Interviewer: How does an antibody grip a largely helical surface where greasy side chains sit among charged ones? It has to cover the former without burying the latter unpaired. The target is an anti-sigma factor antagonist from Fusibacter.

Target sequence: MEKHVDGTSVRLVLNDDLTANNVPVFNDEVDDNLKNSNSMDELVLDLVNTENIDSVGVTFVIGLYKRVKDEGKLFRVVGASQDVQSLFKLMKLDQFFEMEA

Starting antibody Fv: VH: QVQLVQSGGGVVQPRRSLRLSCAASGFTLSDFDMHWVRQAPGKGLEWVAVILDIEDLTYYADSVKGRFTVSRDNSKNTLYLQMNSLRAEDTSVYYCARENFPGGSYAFYLGYLDTWGQGTLVTVSS VL: QPVLTQPPSASGSPGQRVTISCSGSSSVALKLGVNWYQQLPGTAPKLLIYSNSKRPSGVPDRFSGSKSGTSASLAISGLQSEDEAVYYCAAWSNNRLFEWVFGGGTKLTVL

Computed backbone of the complex, before any changes:
Amino acid sequence: MEKHVDGTSVRLVLNDDLTANNVPVFNDEVDDNLKNSNSMDELVLDLVNTENIDSVGVTFVIGLYKRVKDEGKLFRVVGASQDVQSLFKLMKLDQFFEMEA
Amino acid sequence: QVQLVQSGGGVVQPRRSLRLSCAASGFTLSDFDMHWVRQAPGKGLEWVAVILDIEDLTYYADSVKGRFTVSRDNSKNTLYLQMNSLRAEDTSVYYCARENFPGGSYAFYLGYLDTWGQGTLVTVSS
Amino acid sequence: QPVLTQPPSASGSPGQRVTISCSGSSSVALKLGVNWYQQLPGTAPKLLIYSNSKRPSGVPDRFSGSKSGTSASLAISGLQSEDEAVYYCAAWSNNRLFEWVFGGGTKLTVL
């Protein structure tokens, strides 16, 4: 994944599908990229390169949101395909964090 | 010091309803994902449901979906399981359990059930 | 269907080492971690091992866990009569949001 910093906003761009096979690698990369992120006030998860998402992938997004919110920080998802946006809306997850194309 | 105390079990006829209670002490219930796990007589553990600490999102096993509802009352620090349309196969000891996580990470990991209630027997018998 | 498979029983003599296996179907996310729970007769389950191999406070170091490939293992060294219990592994399901899967349980008899 790629990390982009804009002030206190950190954007993580995933480089693959958000699936059970990939989540363990993404977990390690999140820990590496966000270690010592005491100046961050917003995390942006960028799904521009993510075509497919499974149930473990959805739980990854929810889990990431939980931890960011527990620290009093903002969370957004950007770059989501129409299919991914529709899945999150069907599950009513768009009520909890901003979601954009 | 961290404790879950259960109540509300009993014998009930099929297609009836029952509500189980799980009172927490020594921690704030709303800070943790909370689970229900059941065990039929002489059988293994079966996961039933979870309520997350985020937005009170709930998820259920297929065997109970649409019939059981997890909720909590944060003012009473108490977790509930509402069981509707009960069936003979719902006969079990029901446990509530607190999920905790490995600390110090933004990453998603399987938690662990570090505190269990004492169990409440529900018998569905005609 | 998400399934964790354990042998239904195991046995050992006091002082010996016993190993209990746990293997997952393709629908179980073993890569995200495995827990082990001990259930003594007539009691609630108790956390024994989390994150494959970590012990919570109060669990003796003669209990150890490991994971390799598609399976996990619980080892009990220096077996004692109070270790007679049912042991369950647990992991995530790949198929459903936040679904936990328990193994069928292994009843350990101390001879």

Designer: Every structure and binding change here is a computed prediction, unconfirmed by measurement. Numbering runs sequentially along each chain, and residues not marked heavy-chain or light-chain are the target's.

Interviewer: Heavy-chain Ser105 in CDR-H3 hydrogen-bonds to Asp31, and light-chain Asn94 in CDR-L3 has a backbone hydrogen bond with Ser55. Does S105Y/N94S make the binder less effective?

Designer: Yes, it is predicted to, so the starting design stays. Both replacements only graze the target, and the lost hydrogen bonds may be why.

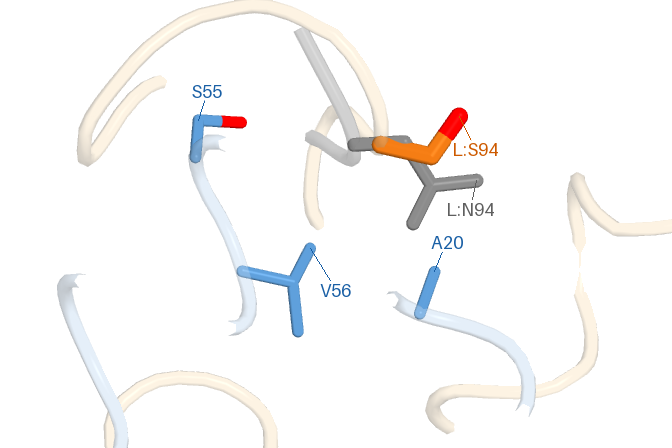
Light-chain N94S near Ala20, Ser55 and Val56, with the old side chain gray, the new one orange and target residues blue. In every panel, a dashed line is a polar contact in that particular model; a bond that most other predictions lack is treated as absent in the text.

Interviewer: In CDR-H2, heavy-chain Asp53 salt-bridges Lys66 but lies near Asp70, and heavy-chain Tyr59 brushes Ile62. Light-chain Asn95 brushes Ser55. Is D53L/Y59W/N95T a stronger or weaker candidate?

Designer: Far weaker, by prediction, with no reliable pose. Leucine cannot pair with Lys66, though any of the three changes could be responsible.

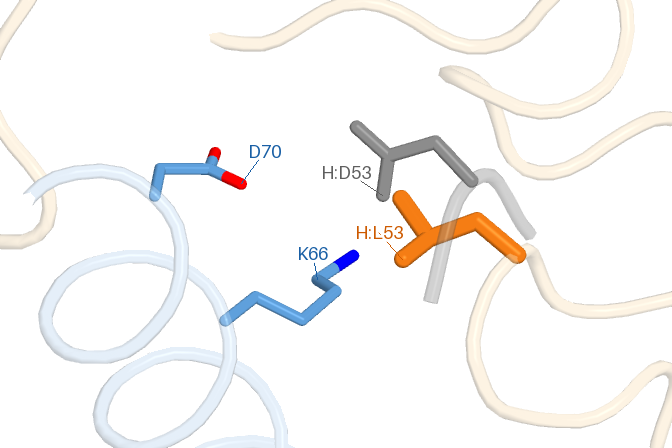
Heavy-chain D53L beside Lys66 and Asp70.

Interviewer: Heavy-chain Asp33 in CDR-H1 also salt-bridges Lys66, while heavy-chain Tyr109 hydrogen-bonds to Asp31. Does D33S/Y109G strengthen the hold?

Designer: No, predicted binding gets much weaker, and the placement is uncertain. Removing two polar anchors together probably costs too much.

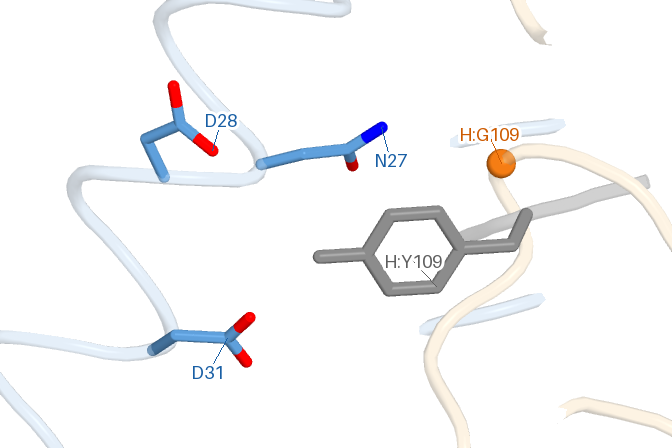
Heavy-chain Y109G laid onto the earlier pose, near Asn27, Asp28 and Asp31.

Interviewer: Heavy-chain Asp53 pairs with Lys66, and light-chain Phe98 rests against Thr59 and Ile62. Your verdict on D53S/F98Y?

Designer: Detrimental, as modelled. Tyrosine keeps both contacts, but serine hardly reaches Lys66, and heavy-chain Glu55 loses its bridge to Lys69. Reduced charge pairing is a likely cause.

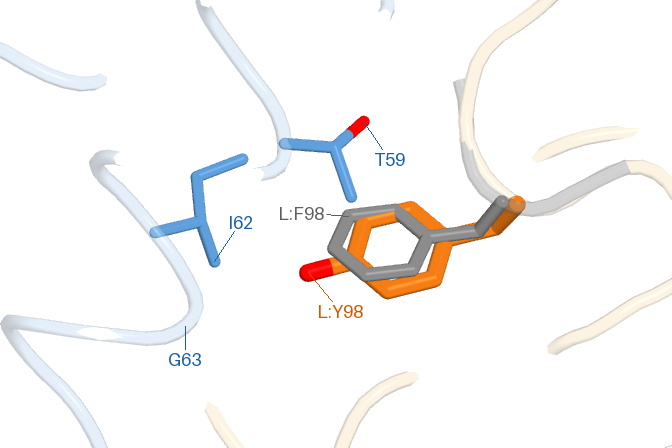
Light-chain F98Y beside Thr59, Ile62 and Gly63.

Interviewer: Light-chain Leu30 in CDR-L1 has no lasting target contact. With L30I, does the binder hold on any differently?

Designer: Not really; the prediction is about the same, so leucine stays. Isoleucine makes no steady contact either, which probably explains it.

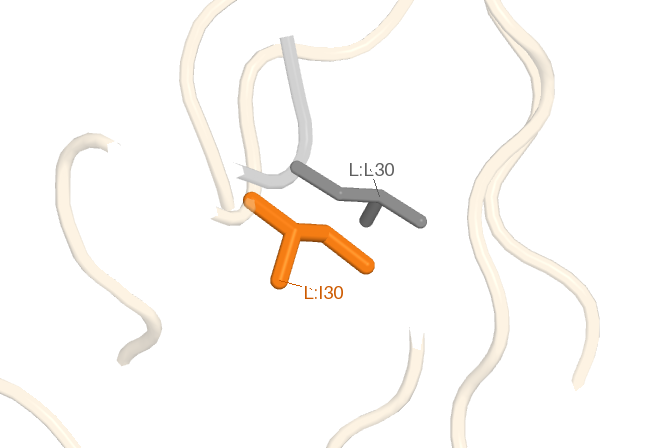
Light-chain L30I, with no target residue close enough to draw.

Interviewer: Light-chain Arg96 only skims Ser55. Would R96V bind less well?

Designer: No, it is expected to bind better, and becomes the current lead. Valine nestles against Ser55 and Thr59, and heavy-chain Tyr59 also meets Thr59, though the Lys69 bridge goes. A compact, uncharged side chain seems to suit this spot.

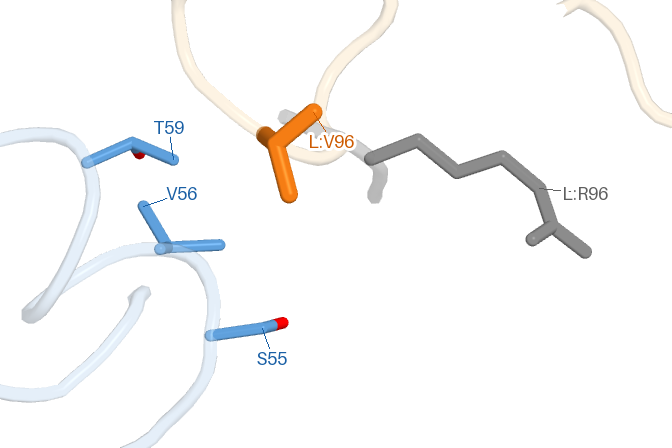
Light-chain R96V near Ser55, Val56 and Thr59, with the old binder laid onto the new pose.

Interviewer: Heavy-chain Leu57 contacts Ile62 and Leu93. Heavy-chain Tyr106 lies among Leu34, Met40, Arg67, Val68 and Glu71, hydrogen-bonding to Lys73. Heavy-chain Phe108 touches Arg67 and has a backbone bond with Asn27. Does L57M/Y106I/F108E make the binder less effective?

Designer: Yes, far less in the prediction, and no dependable pose emerges. Losing two aromatic rings and putting a charge into a packed region are plausible causes.

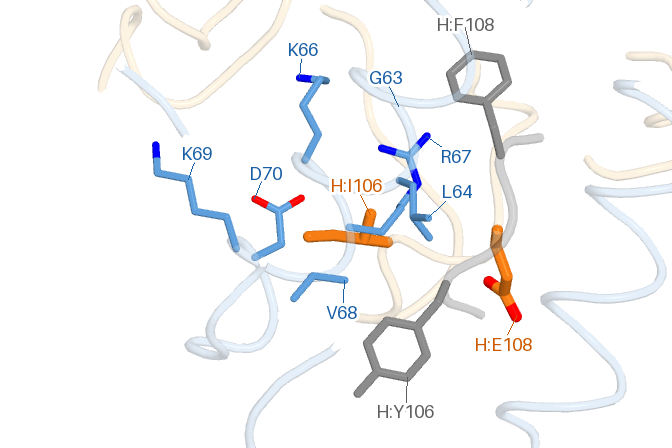
Heavy-chain Y106I/F108E laid onto the earlier pose, near Gly63, Lys66, Arg67 and Val68.

Interviewer: Heavy-chain Leu52 grazes Ile62 and Lys66, light-chain Leu32 grazes Asn27, and light-chain Phe98 covers Thr59, Ile62, Gly63 and Lys66. Is L52M/L32G/F98Y stronger or weaker?

Designer: Much weaker, the prediction suggests. Methionine presses against Ile62 and Lys66, but glycine loses contact and tyrosine keeps only Thr59 and Ile62. CDR-H3 also loses contacts with Asp31, so the cost may be spread out.

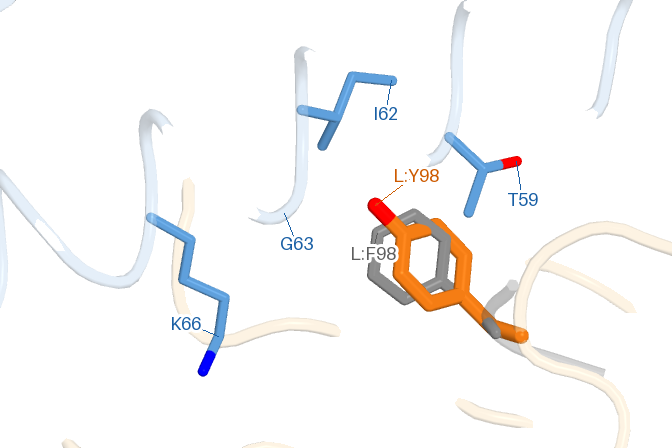
Light-chain F98Y beside Thr59, Ile62, Gly63 and Lys66.

Interviewer: Heavy-chain Ile54 touches Tyr65, Lys66 and Phe96, and heavy-chain Phe108 meets Asn27 and Arg67. Does I54L/F108L strengthen the hold?

Designer: No, computed binding weakens. Heavy-chain Leu54 loses Lys66, while heavy-chain Leu108 trades Arg67 for Thr59 and Phe60. Light-chain Val96 loses its packing too, suggesting that shape matters as well as greasiness.

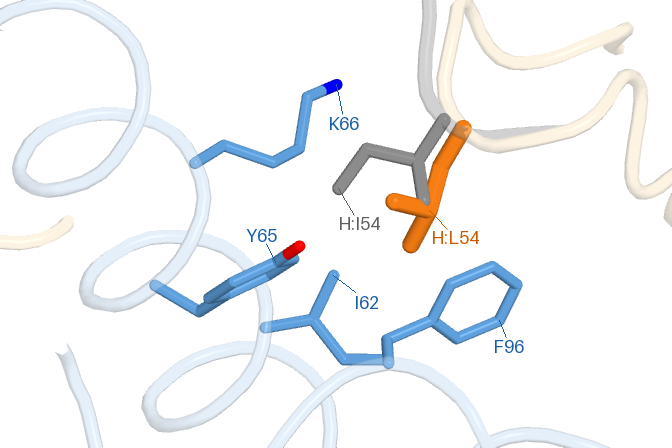
Heavy-chain I54L among Ile62, Tyr65, Lys66 and Phe96.

Interviewer: Heavy-chain Leu52 skims Ile62 and Lys66, and heavy-chain Phe101 leans on Arg67. Verdict on L52I/F101W?

Designer: Neutral, as predicted, so the current lead stands. Both replacements keep those contacts, and the larger ring apparently adds little.

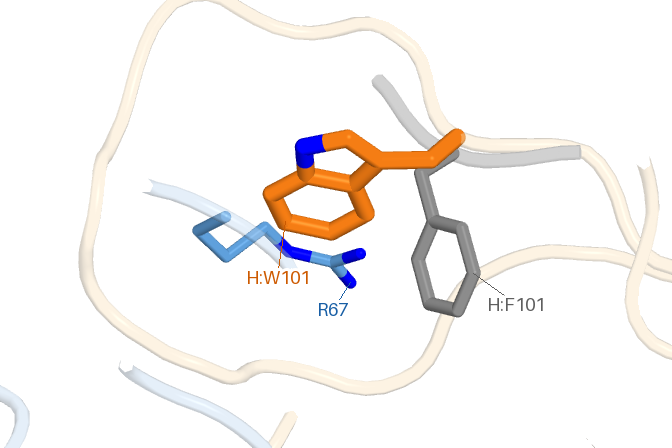
Heavy-chain F101W beside Arg67.

Interviewer: Heavy-chain Leu52 and Leu57 both border Ile62, the latter also touching Leu93, and heavy-chain Tyr109 bonds to Asp31. Does L52P/L57D/Y109R alter the hold?

Designer: Yes, the modelled hold is far poorer, with no trustworthy pose. Proline may distort CDR-H2, and aspartate is probably ill suited to hydrophobic neighbours. Arginine's share is unclear.

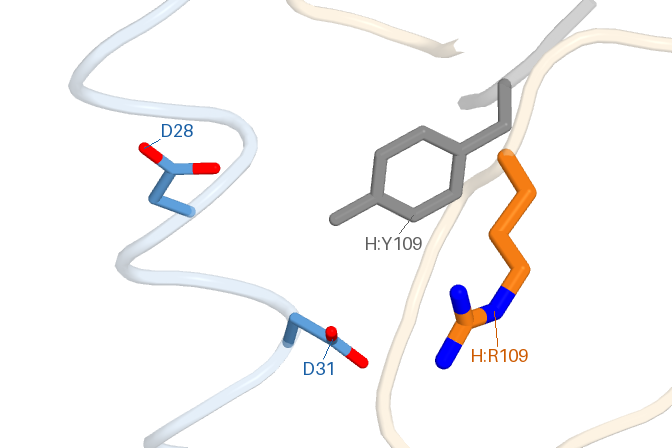
Heavy-chain Y109R laid onto the earlier pose, near Asp28 and Asp31.

Interviewer: Heavy-chain Tyr106 occupies the patch around Leu34, Met40 and Val68 and bonds to Lys73. Would Y106H alone bind less well than the current lead?

Designer: Yes, far less well, by prediction. The pose shifts, and histidine sits against Gly63 and Lys66 instead. The smaller, more polar ring probably cannot both cover that patch and reach Lys73.

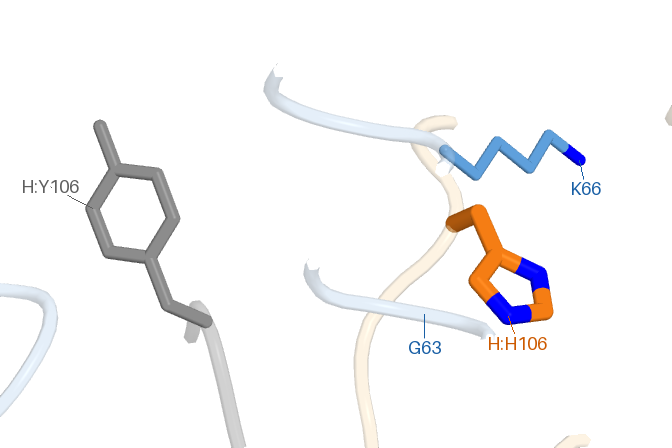
Heavy-chain Y106H near Gly63 and Lys66, with the old binder laid onto the new pose.

Interviewer: Heavy-chain Pro102 has no steady contact. Light-chain Leu97 touches Thr59 and Phe60, with a backbone bond to Thr59. Does P102I/L97P make the binder less effective?

Designer: No, it is predicted to be more effective, and becomes the current lead. In a shifted pose, isoleucine gains a backbone bond with Arg67, and proline fits against Ser55, Val58 and Met91. Proline restricts backbone shape, so either change may reseat its loop.

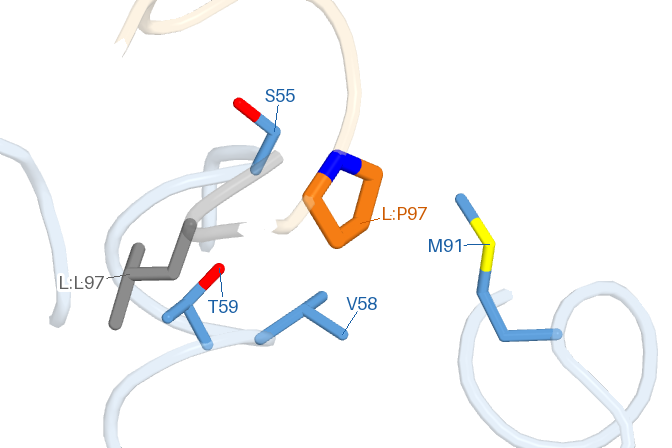
Light-chain L97P near Ser55, Val58, Thr59 and Met91, with the old binder laid onto the new pose.

Interviewer: Heavy-chain Ile54 now touches Tyr65 and Lys66, and heavy-chain Leu57 touches Leu93 and Phe96. Is I54T/L57W stronger or weaker?

Designer: Weaker, as computed. Those contacts persist, and tryptophan adds Ile62 and Tyr65, so the contacts don't explain the result.

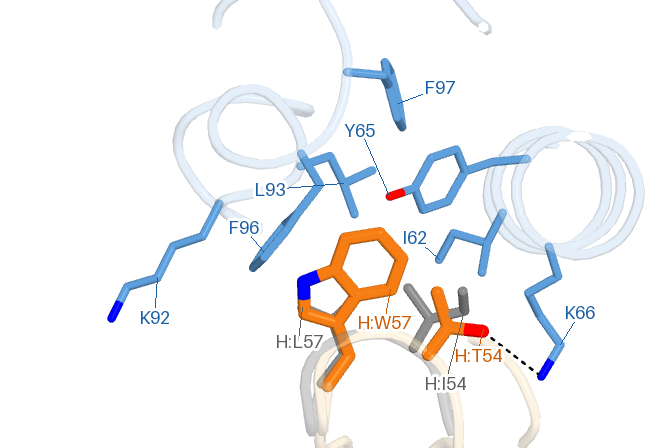
Heavy-chain I54T/L57W near Ile62, Tyr65, Lys66, Leu93 and Phe96.

Interviewer: Heavy-chain Ala107 sits against Asn27 and Asp31. Light-chain Lys31 bonds to Asn21 and touches Pro24, and light-chain Phe98 covers Thr59 and Ile62. Does A107Q/K31I/F98S strengthen the hold?

Designer: No, predicted binding drops sharply. Glutamine and serine make only glancing contact, and isoleucine touches Asn21 without the hydrogen bond. Lost packing in several loops probably adds up.

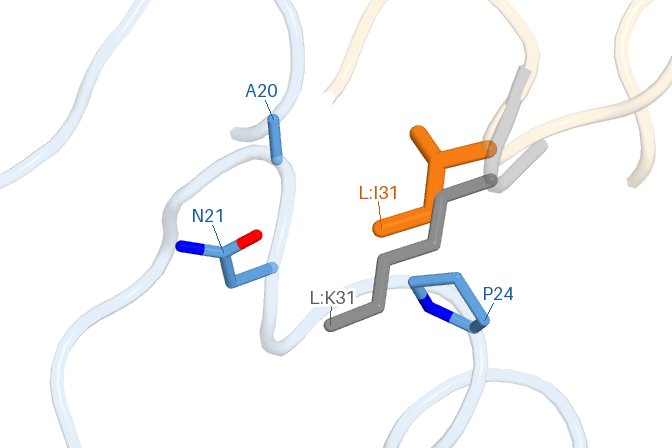
Light-chain K31I beside Ala20, Asn21 and Pro24.

Interviewer: Heavy-chain Gly103 grazes Arg67. Heavy-chain Ser105 bonds to Asp31 and has a backbone bond with Arg67, as light-chain Asn94 does with Ser55. Verdict on G103D/S105M/N94R?

Designer: Detrimental, in the prediction. Aspartate still only grazes Arg67, both backbone bonds survive, and arginine reaches Ala20. Methionine gives up the Asp31 bond, as tyrosine does there, which may contribute.

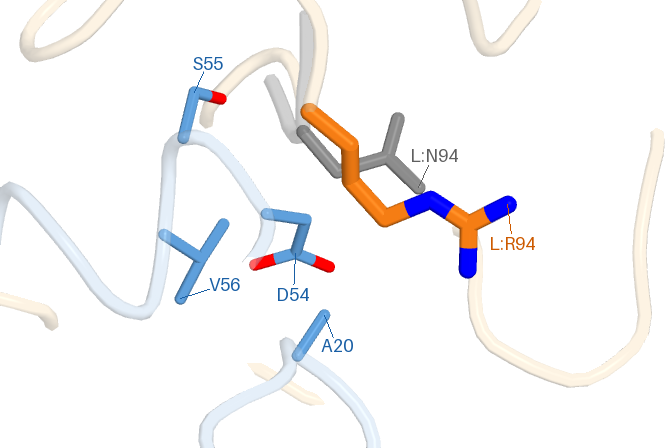
Light-chain N94R near Ala20, Asp54, Ser55 and Val56.

Interviewer: Heavy-chain Glu55 touches Phe96. Heavy-chain Phe108 lies against Gly63, Lys66 and Arg67, with a backbone bond to Asn27, and light-chain Asn95 has one with Ser55. Would E55G/F108Y/N95I bind less well?

Designer: No, it is expected to bind better, and becomes the current lead. Glycine scarcely reaches Phe96, tyrosine keeps only Gly63, and isoleucine retains the Ser55 bond. These contacts don't account for the gain.

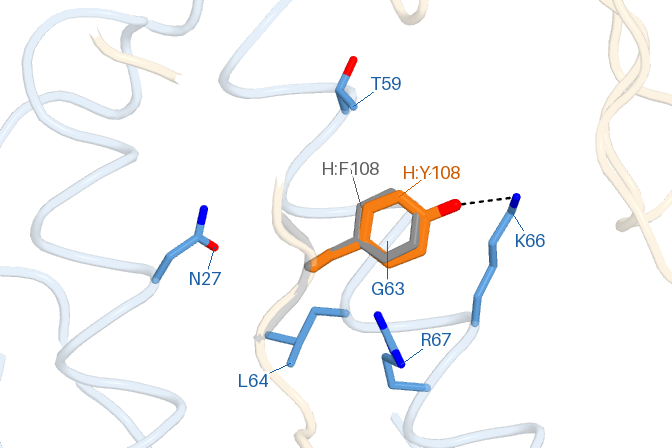
Heavy-chain F108Y near Asn27, Thr59, Gly63, Lys66 and Arg67.

Interviewer: Which design comes out best overall?

Designer: The one carrying heavy-chain E55G/P102I/F108Y and light-chain N95I/R96V/L97P. It is predicted to bind far better than the start, with a confidently modelled interface.

Its sequence: VH: QVQLVQSGGGVVQPRRSLRLSCAASGFTLSDFDMHWVRQAPGKGLEWVAVILDIGDLTYYADSVKGRFTVSRDNSKNTLYLQMNSLRAEDTSVYYCARENFIGGSYAYYLGYLDTWGQGTLVTVSS VL: QPVLTQPPSASGSPGQRVTISCSGSSSVALKLGVNWYQQLPGTAPKLLIYSNSKRPSGVPDRFSGSKSGTSASLAISGLQSEDEAVYYCAAWSNIVPFEWVFGGGTKLTVL

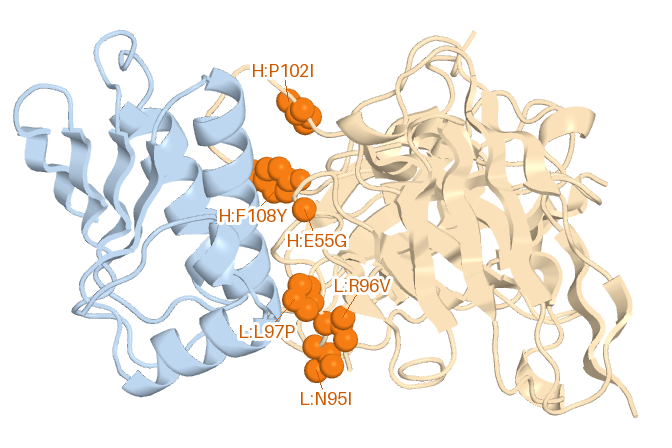
The whole final complex, with the target pale blue, the binder pale orange and side chains that differ from the start as orange spheres.

Interviewer: What does this target want from a binder?

Designer: The predictions most clearly favor tyrosine at heavy-chain 106, covering Leu34, Met40 and Val68 while bonding to Lys73. They also favor valine over arginine at light-chain 96, beside Ser55. Single changes support both.

The rest is less certain, because it comes from combined changes. The predictions favor heavy-chain Asp33 and Asp53 paired with Lys66, and hydrophobic heavy-chain Leu52, Ile54 and Leu57 over Ile62, Tyr65 and Phe96. In CDR-H3, they favor small residues at heavy-chain 105 and 107, an aromatic ring at heavy-chain 108 over Gly63, and heavy-chain Tyr109, which ends up bonding to Asn27 and Asp28. Light-chain Pro97 and Phe98 cover Val58, Thr59, Ile62 and Met91, while light-chain Lys31 bonds to Asn21.

They disfavor removing the acids around Lys66, shrinking the contacting aromatic rings, and putting charges into hydrophobic contacts. Extra bulk alone brings no dependable gain in predicted binding.